# Side-chain changes in an antibody against a DUF2007 protein

The site on this DUF2007 domain-containing protein from Brevundimonas poses a mixed chemical problem. Its strands and loops set acidic side chains beside hydrophobic ones and exposed backbone, so an antibody must cover greasy surface while leaving polar groups with partners.

Target: MSYLVTYEAGEKDLATCVSDDRAALRLAALFEAQGLTGVIIQDGGTGEVFSPVAFRLRCGQGSQATRGVD

Starting antibody Fv: VH: EVQLVQSGAEVKKPGASVKVSCKASGYDFTSFATHWVRQAPGQGLEWIGYILVLYGRITYRRKFQGRVTMTADTSTSTVYMELSSLRSEDTAVYYCARVFNYAGALGYWGQGTLVTVSS VL: DVQVTQSPSSLSASVGDRVTITCRSSQSSLQSNGVYMFSWYLHKPGKAPQLLIYEASNRASGVPDRFSGSGSGTDFTLTISSLQPEDFATYYCQQSYGLGLTFGQGTKVEIK

In silico complex, binder last:
């Protein structure tokens, strides 16, 4: 399952694809640390979009998906 | 099941505004971008922009910047697209659509709303 | 700004013909996981557009197998292996980058 991590760049979103939820959270944190705005994580299978906070909470509630990552 | 139901056809004069609604059901519409696409007679599909309620994130294609406003009402699961300063070339069928996946594939479409701009 | 150029703009064909429509994008939509963010749609008057192909080559649910997508880099092709009477329509390619989208200008397919 892949995720698309995006941020706003003027009239366009810029995006990077990552392979798992841990990588998505790390990349989102990196973008936020750079001061980039509108950072979101999109699920590749459903198209559902999450804030980095909501995505972390969702992964923490999925017991098998968050085995002590971050 | 995912459904998008749009408001009915509208007839407007040049210079007026139109506000088209798109009611979402079968999913949490705040977590998906809602896209707007139009087709004028004899023309192709034209992307207008999207609204994503999650962060209030909205992007308009440059051509529409300053004339289009997208809003949402979470209590009714409805997205709105308002186009102002209407011209005859804004006559088109307007669609709302949602992605099927992150690859930008629009798998779910409203039925379309015809907006006619005539003097 | 991503630009997508579709050809031909129109064509006439007979039932049973093989039809090929091409699109060329000014930028690659290839993602790091090997996925192209490129789609094809069918659009008939009075109906909403219908997704045919996603990720360049995957058929959407319920789409007949006479429809196939191919391509890589910036060049993509929709093929209809044996045209049927219900296939007269306008076909659109579409590329995305992030959440933004760009459509090709369309190809009108008319049955002789």
């Amino acid at each position: 399952m892949s995720y698309l991590v995006t941020y706003e760049a003027g009239e366009k979103d810029l995006a990077t694809c990552v392979s798992d939820d841990r990588a998505a959270l790390r990349l989102a944190a990196l973008f936020e640390a750079q001061g980039l705005t509108g950072v979101i994580i999109q699920d590749g299978g459903t198209g559902e979009v999450f804030s980095p906070v909501a995505f972390r909470l969702r992964c923490g509630q999925g017991s098998q998906a968050t085995r002590g990552v971050d | 099941e995912v459904q998008l139901v749009q408001s009915g056809a509208e007839v407007k004069k040049p210079g007026a505004s139109v506000k088209v609604s798109c009611k979402a059901s079968g999913y949490d519409f705040t977590s998906f971008a809602t896209h707007w696409v139009r087709q004028a007679p004899g023309q192709g599909l034209e992307w207008i922009g999207y609204i994503l309620v999650l962060y209030g994130r909205i992007t308009y294609r440059r051509k529409f910047q300053g004339r289009v406003t997208m809003t949402a009402d979470t209590s009714t699961s409805t997205v709105y697209m308002e186009l102002s300063s209407l011209r005859s070339e804004d006559t088109a069928v307007y669609y709302c659509a949602r992605v099927f996946n992150y690859a930008g594939a629009l798998g779910y479409w409203g039925q379309g709303t015809l907006v006619t701009v005539s003097s | 700004d991503v630009q997508v150029t579709q050809s031909p703009s129109s064509l006439s064909a007979s039932v049973g013909d093989r039809v090929t429509i091409t699109c060329r994008s000014s930028q690659s939509s290839l993602q790091s996981n090997g996925v192209y963010m490129f789609s094809w749609y069918l659009h008939k008057p009075g109906k909403a557009p219908q997704l045919l192909i996603y990720e360049a080559s995957n058929r959407a649910s319920g789409v007949p197998d006479r429809f196939s997508g191919s391509g890589s880099g910036t060049d993509f092709t929709l093929t209809i292996s044996s045209l049927q009477p219900e296939d007269f329509a306008t076909y659109y390619c579409q590329q995305s980058y992030g959440l933004g989208l760009t459509f090709g200008q369309g190809t009108k397919v008319e049955i002789k």

Residues are numbered sequentially along each chain. All structures and outcomes were computed rather than measured, with each ranking drawn from a model's assessment of the predicted interface.

1. Heavy-chain Phe32, which lay against target Gly47 and Glu48, was changed to Val, and heavy-chain Leu52, which touched target Val49, to Tyr. The mutant ranked worse than the start. It could not be placed reliably on the target, so neither the new contacts nor the responsible change could be identified.

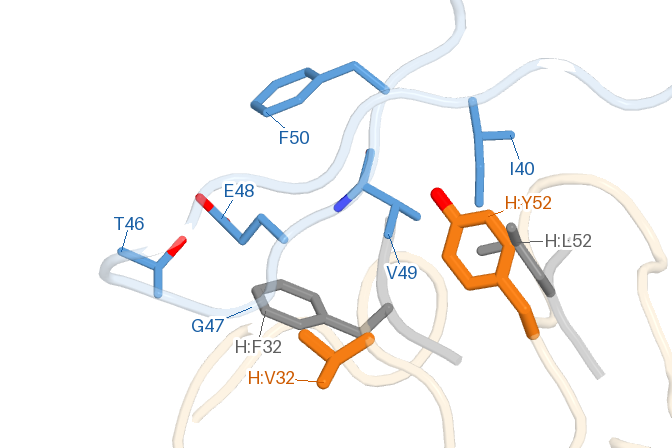
Heavy-chain Phe32 to Val and Leu52 to Tyr near target Gly47, Glu48 and Val49, with old side chains gray, new ones orange and target residues blue. Throughout, dashed lines are the polar contacts of just the one model drawn; the text counts only contacts that most of the models share.

2. Heavy-chain Arg57 was changed to Pro. The arginine had formed a salt bridge with target Asp13, hydrogen-bonded to Thr6 and the Gly38 backbone, and rested against Glu8 and Ile40. A worse ranking followed, with no dependable model of the complex. Proline offers neither charge nor a hydrogen-bond donor, and may also have strained the loop.

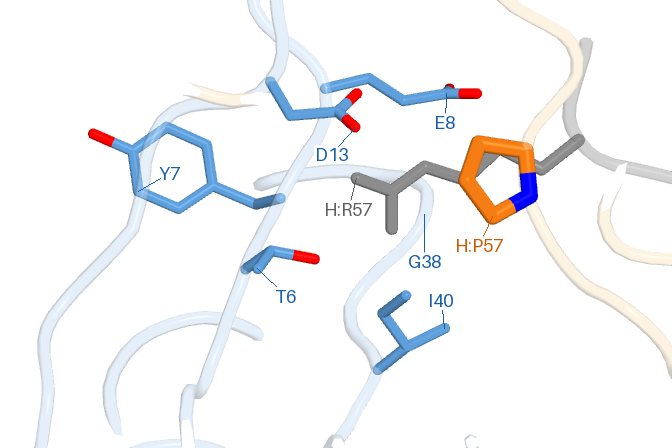
Heavy-chain Arg57 to Pro, overlaid on the earlier pose, with target Thr6, Glu8, Asp13 and Gly38.

3. Light-chain Gly34 was changed to Ile and light-chain Gly100 to Arg. The former had no consistent target contact, and the latter grazed target Asp13. This mutant ranked better and became the current lead. Ile34 brushed target Leu14 and Ala15, while Arg100 lay along Glu11 to Asp13, hydrogen-bonding to the Glu11 backbone and forming a salt bridge with Asp13. Added hydrophobic surface or charge pairing could have helped, despite the loss of heavy-chain hydrogen bonds to target Thr6 and Asp13.

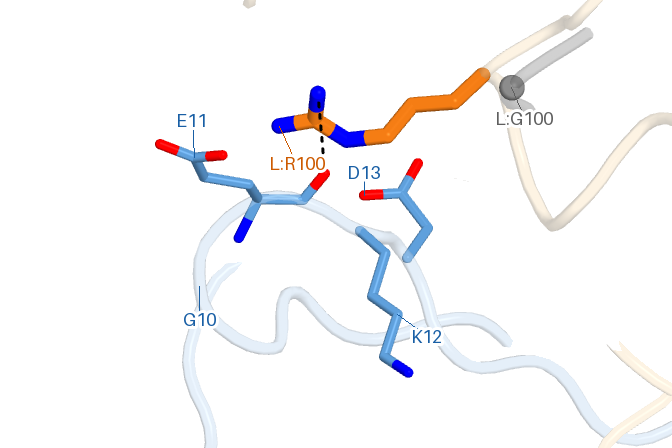
Light-chain Gly100 to Arg beside target Glu11, Lys12 and Asp13.

4. Heavy-chain Ser31, which hydrogen-bonded to target Glu48 and paired backbone to backbone with Val49, was changed to Arg. The ranking was about the same, and Ser was kept. Arg preserved the backbone pairing, formed a salt bridge with target Glu48 and reached Phe50. The cost of desolvating and ordering a long side chain may have offset these gains.

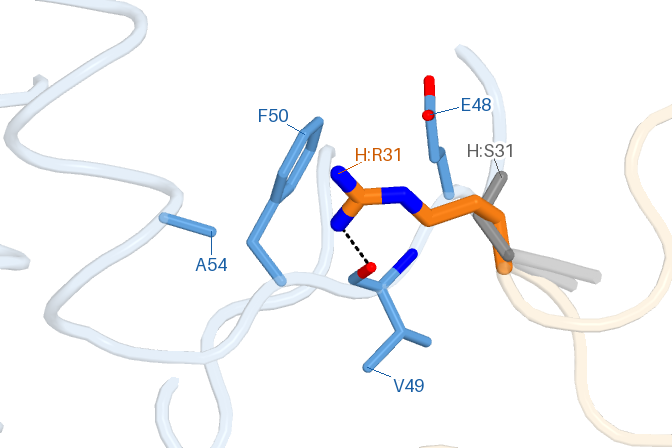
Heavy-chain Ser31 to Arg beside target Glu48, Val49 and Phe50.

5. Heavy-chain Val99, which skimmed target Gln42, Thr46 and Gly47, was changed to Leu, and light-chain Arg100, a partner of target Glu11 to Asp13, back to Gly. The mutant ranked about level with the current lead, which stayed in place. Both new residues made only glancing contact, and heavy-chain Tyr50 regained a hydrogen bond to target Asp13. This suggested that Arg100 was dispensable, although Leu99 could have masked its loss.

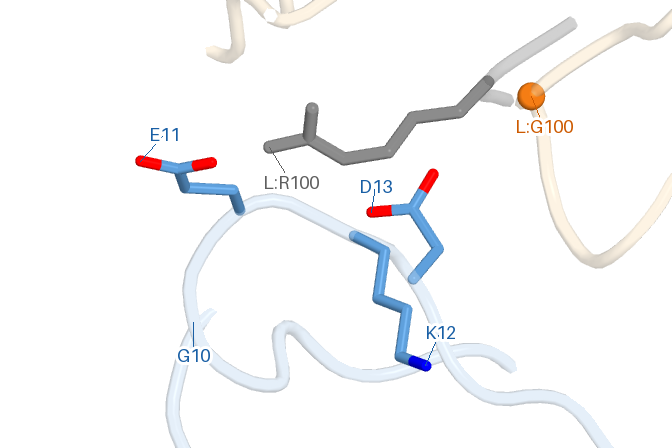
Light-chain Arg100 to Gly beside target Glu11, Lys12 and Asp13.

6. Light-chain Gly98, in faint contact with target Leu4, Thr6, Asp13 and Ala15, was changed to Tyr. The result ranked worse. Tyr pressed against target Leu4, Thr6 and Asp13 and hydrogen-bonded to Gln42, but heavy-chain contacts rearranged, with Ser31 losing target Glu48 and Tyr55 losing target Val49. The ring probably made room for itself by shifting the antibody.

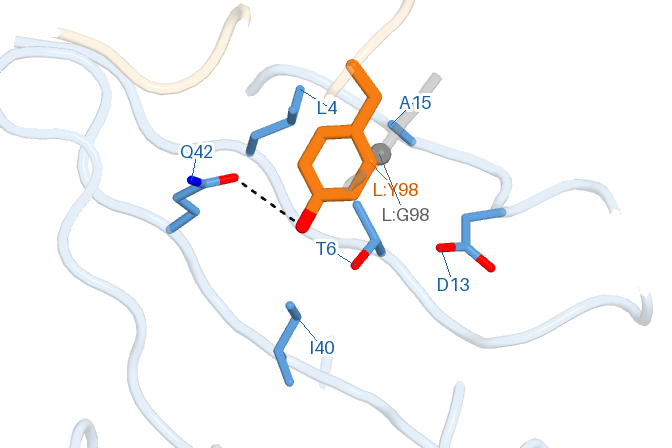
Light-chain Gly98 to Tyr among target Leu4, Thr6, Asp13 and Gln42.

7. Light-chain Tyr97, which leaned on target Lys12, was changed to Ser. This mutant ranked far better and took over as the current lead. Ser hydrogen-bonded to the target Asp13 backbone, while heavy-chain Tyr55 gained a bond to the target Val49 backbone and heavy-chain Tyr102 reached target Tyr3. A small polar residue probably let both chains settle more snugly against the strands.

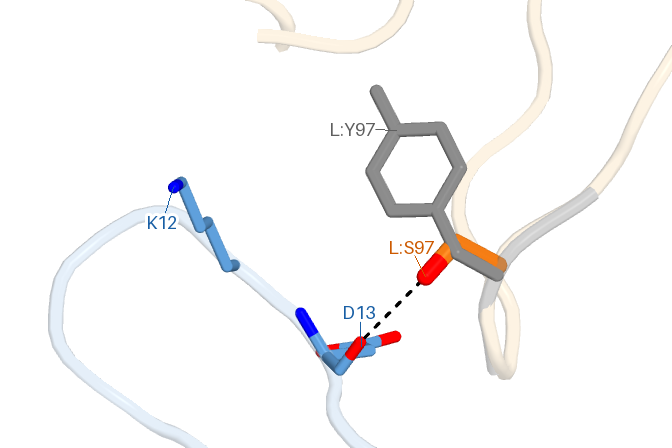
Light-chain Tyr97 to Ser beside target Lys12 and Asp13.

8. Heavy-chain Tyr55 was changed to Leu. The tyrosine had covered target Val49, Phe50 and Ser51 and hydrogen-bonded to the backbones of Val49 and Ser51. The mutant ranked worse. Leu kept only the packing against Ser51, and the missing ring and hydroxyl may have carried some cost.

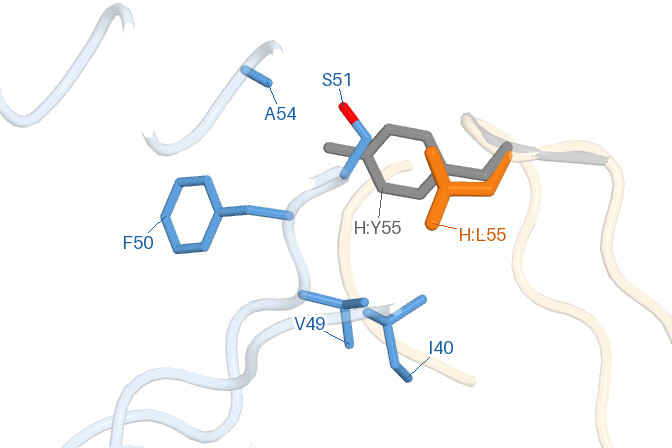
Heavy-chain Tyr55 to Leu beside target Val49, Phe50 and Ser51.

9. Heavy-chain Phe32, which spanned target Thr46, Gly47 and Glu48, and heavy-chain Tyr50, which just reached target Asp13, were both changed to Asn. Together they ranked far worse. Asn32 touched only Glu48, and Asn50 had no lasting target contact. Lost aromatic packing was a plausible cause, though the two effects could not be separated.

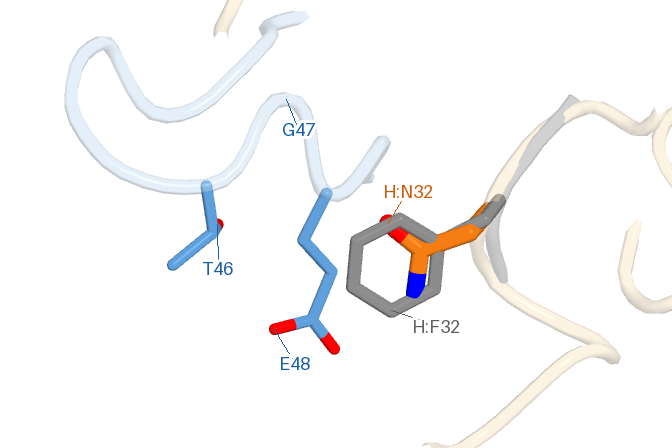
Heavy-chain Phe32 to Asn beside target Thr46, Gly47 and Glu48.

10. Heavy-chain Tyr102 was changed to His and light-chain Ile34 to Lys. Both old residues had touched target Cys17, and the tyrosine also covered Ser2 to Leu4 and Gln42 to Gly44. The ranking was far worse. His retained only Gly44, and Lys found no regular partner. Either change may have hurt by putting a more polar group over the hydrophobic patch around target Leu4 and Cys17.

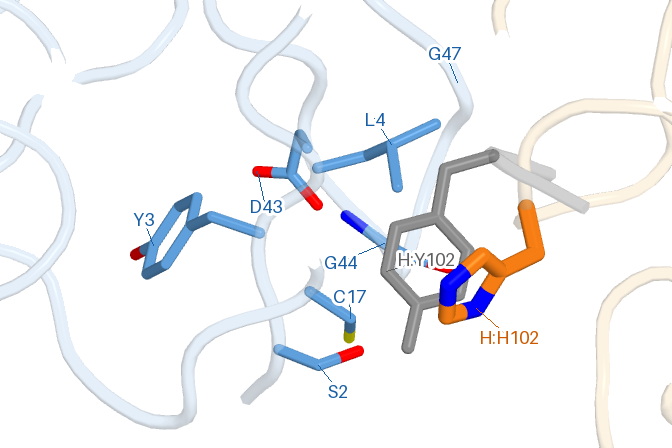
Heavy-chain Tyr102 to His among target Ser2, Leu4, Cys17 and Gly44.

11. Heavy-chain Ala103, which had no persistent contact with the target, was changed to Ser. The mutant ranked better and was carried forward as the current lead. Ser made no stable target contact either, so the contacts did not explain the gain. An effect on the loop bearing heavy-chain Tyr102 was one possibility.

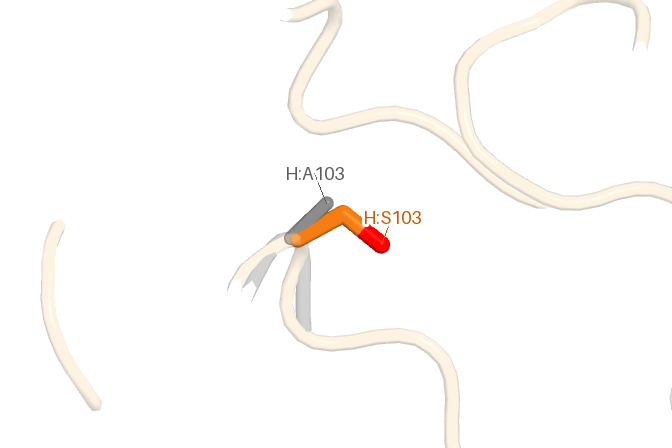
Heavy-chain Ala103 to Ser, with no target residue near enough to draw.

12. Heavy-chain Leu52, which sat against target Val49, was changed to Pro, and light-chain Leu99 to Thr. Leu99 had touched target Ile40 and hydrogen-bonded through its own backbone to Asp13. This pair ranked far worse and gave no trustworthy pose. Both replacements shorten the hydrophobic reach and alter backbone preferences, so either could have been responsible.

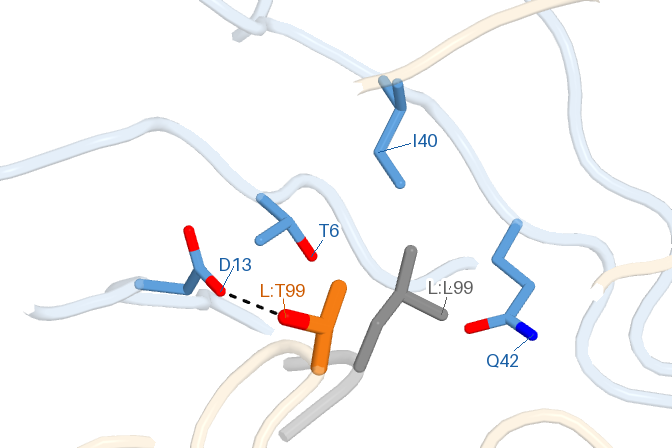
Light-chain Leu99 to Thr near target Asp13 and Ile40.

13. Heavy-chain Arg98, which only grazed target Thr46, was changed to Ser. The mutant ranked far worse. Ser lost that touch, which seemed too little to explain the drop. An arginine at the base of the third heavy-chain binding loop often supports its shape, and may have done so here.

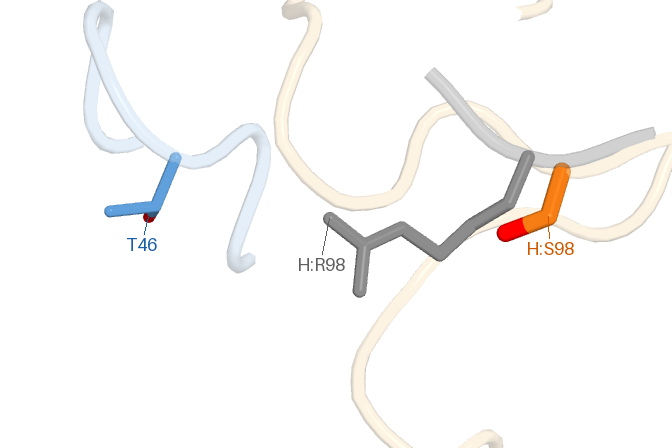
Heavy-chain Arg98 to Ser near target Thr46.

14. Heavy-chain Tyr55 and light-chain Gly98 were both changed to Arg. The tyrosine had lain along target Val49 to Ser51, and the glycine close to target Leu4, Thr6, Asp13, Ala15 and Gln42. A far worse ranking resulted, and the antibody's placement was uncertain. Crowding at light-chain position 98 would fit mutant 6, but losing the tyrosine may also have mattered.

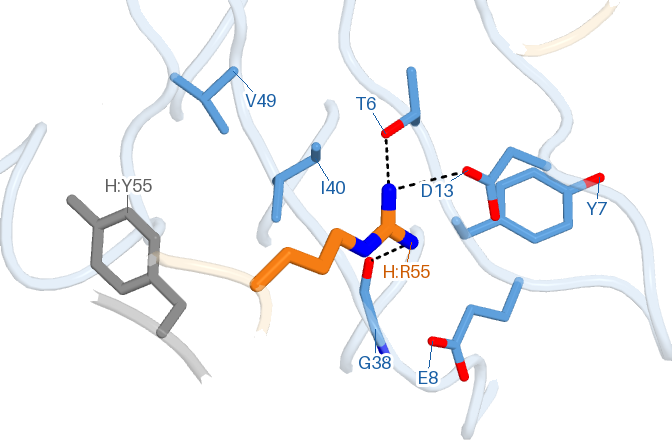
Heavy-chain Tyr55 to Arg with target Glu8, Asp13, Ile40 and Val49.

15. Heavy-chain Tyr55, still packed and hydrogen-bonded along target Val49 to Ser51, was again changed to Leu, now alongside heavy-chain Ser103. The ranking hardly moved, and Tyr was retained. As in mutant 8, Leu touched only Ser51, so the contacts did not explain the differing outcomes. The tyrosine's advantage may be modest or dependent on context.

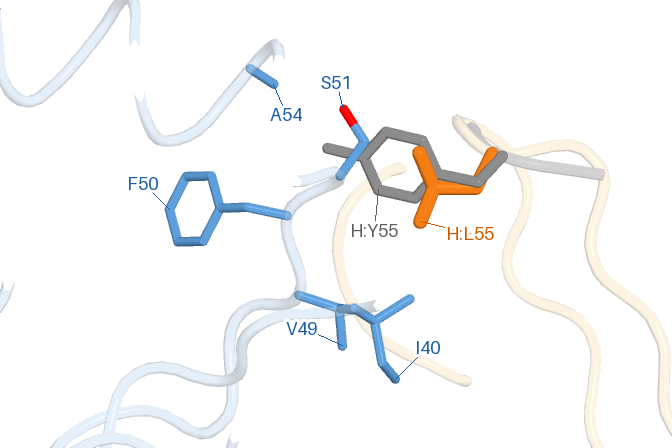
Heavy-chain Tyr55 to Leu near target Val49, Phe50 and Ser51.

16. Light-chain Leu99, with its contact to target Ile40 and backbone hydrogen bond to Asp13, was changed to Phe. This mutant ranked worse. Phe touched target Ile40 and Gln42, but the hydrogen bond disappeared, suggesting that the larger ring had displaced the antibody's backbone.

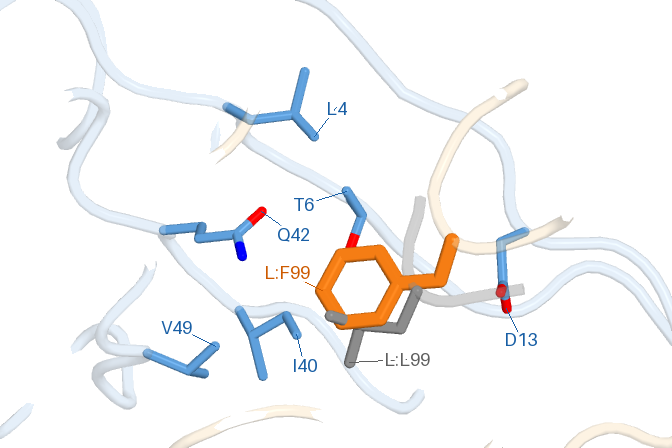
Light-chain Leu99 to Phe near target Asp13, Ile40 and Gln42.

The best design overall was mutant 11, which ranked far better than the start and had a confidently predicted interface. It carried heavy-chain Ala103 to Ser and light-chain Gly34 to Ile, Tyr97 to Ser and Gly100 to Arg.

Its sequence: VH: EVQLVQSGAEVKKPGASVKVSCKASGYDFTSFATHWVRQAPGQGLEWIGYILVLYGRITYRRKFQGRVTMTADTSTSTVYMELSSLRSEDTAVYYCARVFNYSGALGYWGQGTLVTVSS VL: DVQVTQSPSSLSASVGDRVTITCRSSQSSLQSNIVYMFSWYLHKPGKAPQLLIYEASNRASGVPDRFSGSGSGTDFTLTISSLQPEDFATYYCQQSSGLRLTFGQGTKVEIK

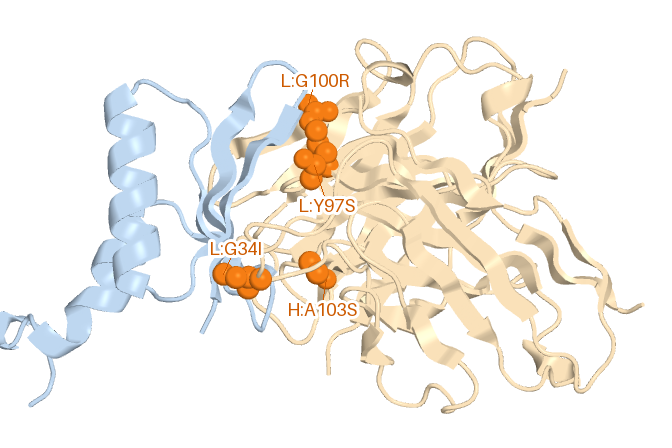
The whole final complex, with the target pale blue, the antibody pale orange and side chains that differ from the start as orange spheres.

The predictions favored a binder that bonds to the target's backbone and covers the surfaces beside it. In the light chain, this meant a small polar Ser97, Gly98, and Leu99 with its backbone bonded to target Asp13. Hydrophobic Ile34 near target Cys17 and positive Arg100 near target Asp13 were favored as a pair, although the arginine appeared replaceable.

In the heavy chain, the models favored Arg57 facing target Glu8 and Asp13, along with Arg98 and Ser103, which may act through loop shape. Ser31 and Arg31 served about equally for backbone pairing with target Val49. Aromatic or hydrophobic Phe32, Leu52 and Tyr102 supplied much of the packing, though each was tested only in paired changes, and the preference for Tyr55 over Leu was inconsistent. The predictions argued against proline in the second heavy-chain binding loop, against trading broad packing for smaller polar groups, and against bulky rings at light-chain positions 97 to 99, even where they added contacts.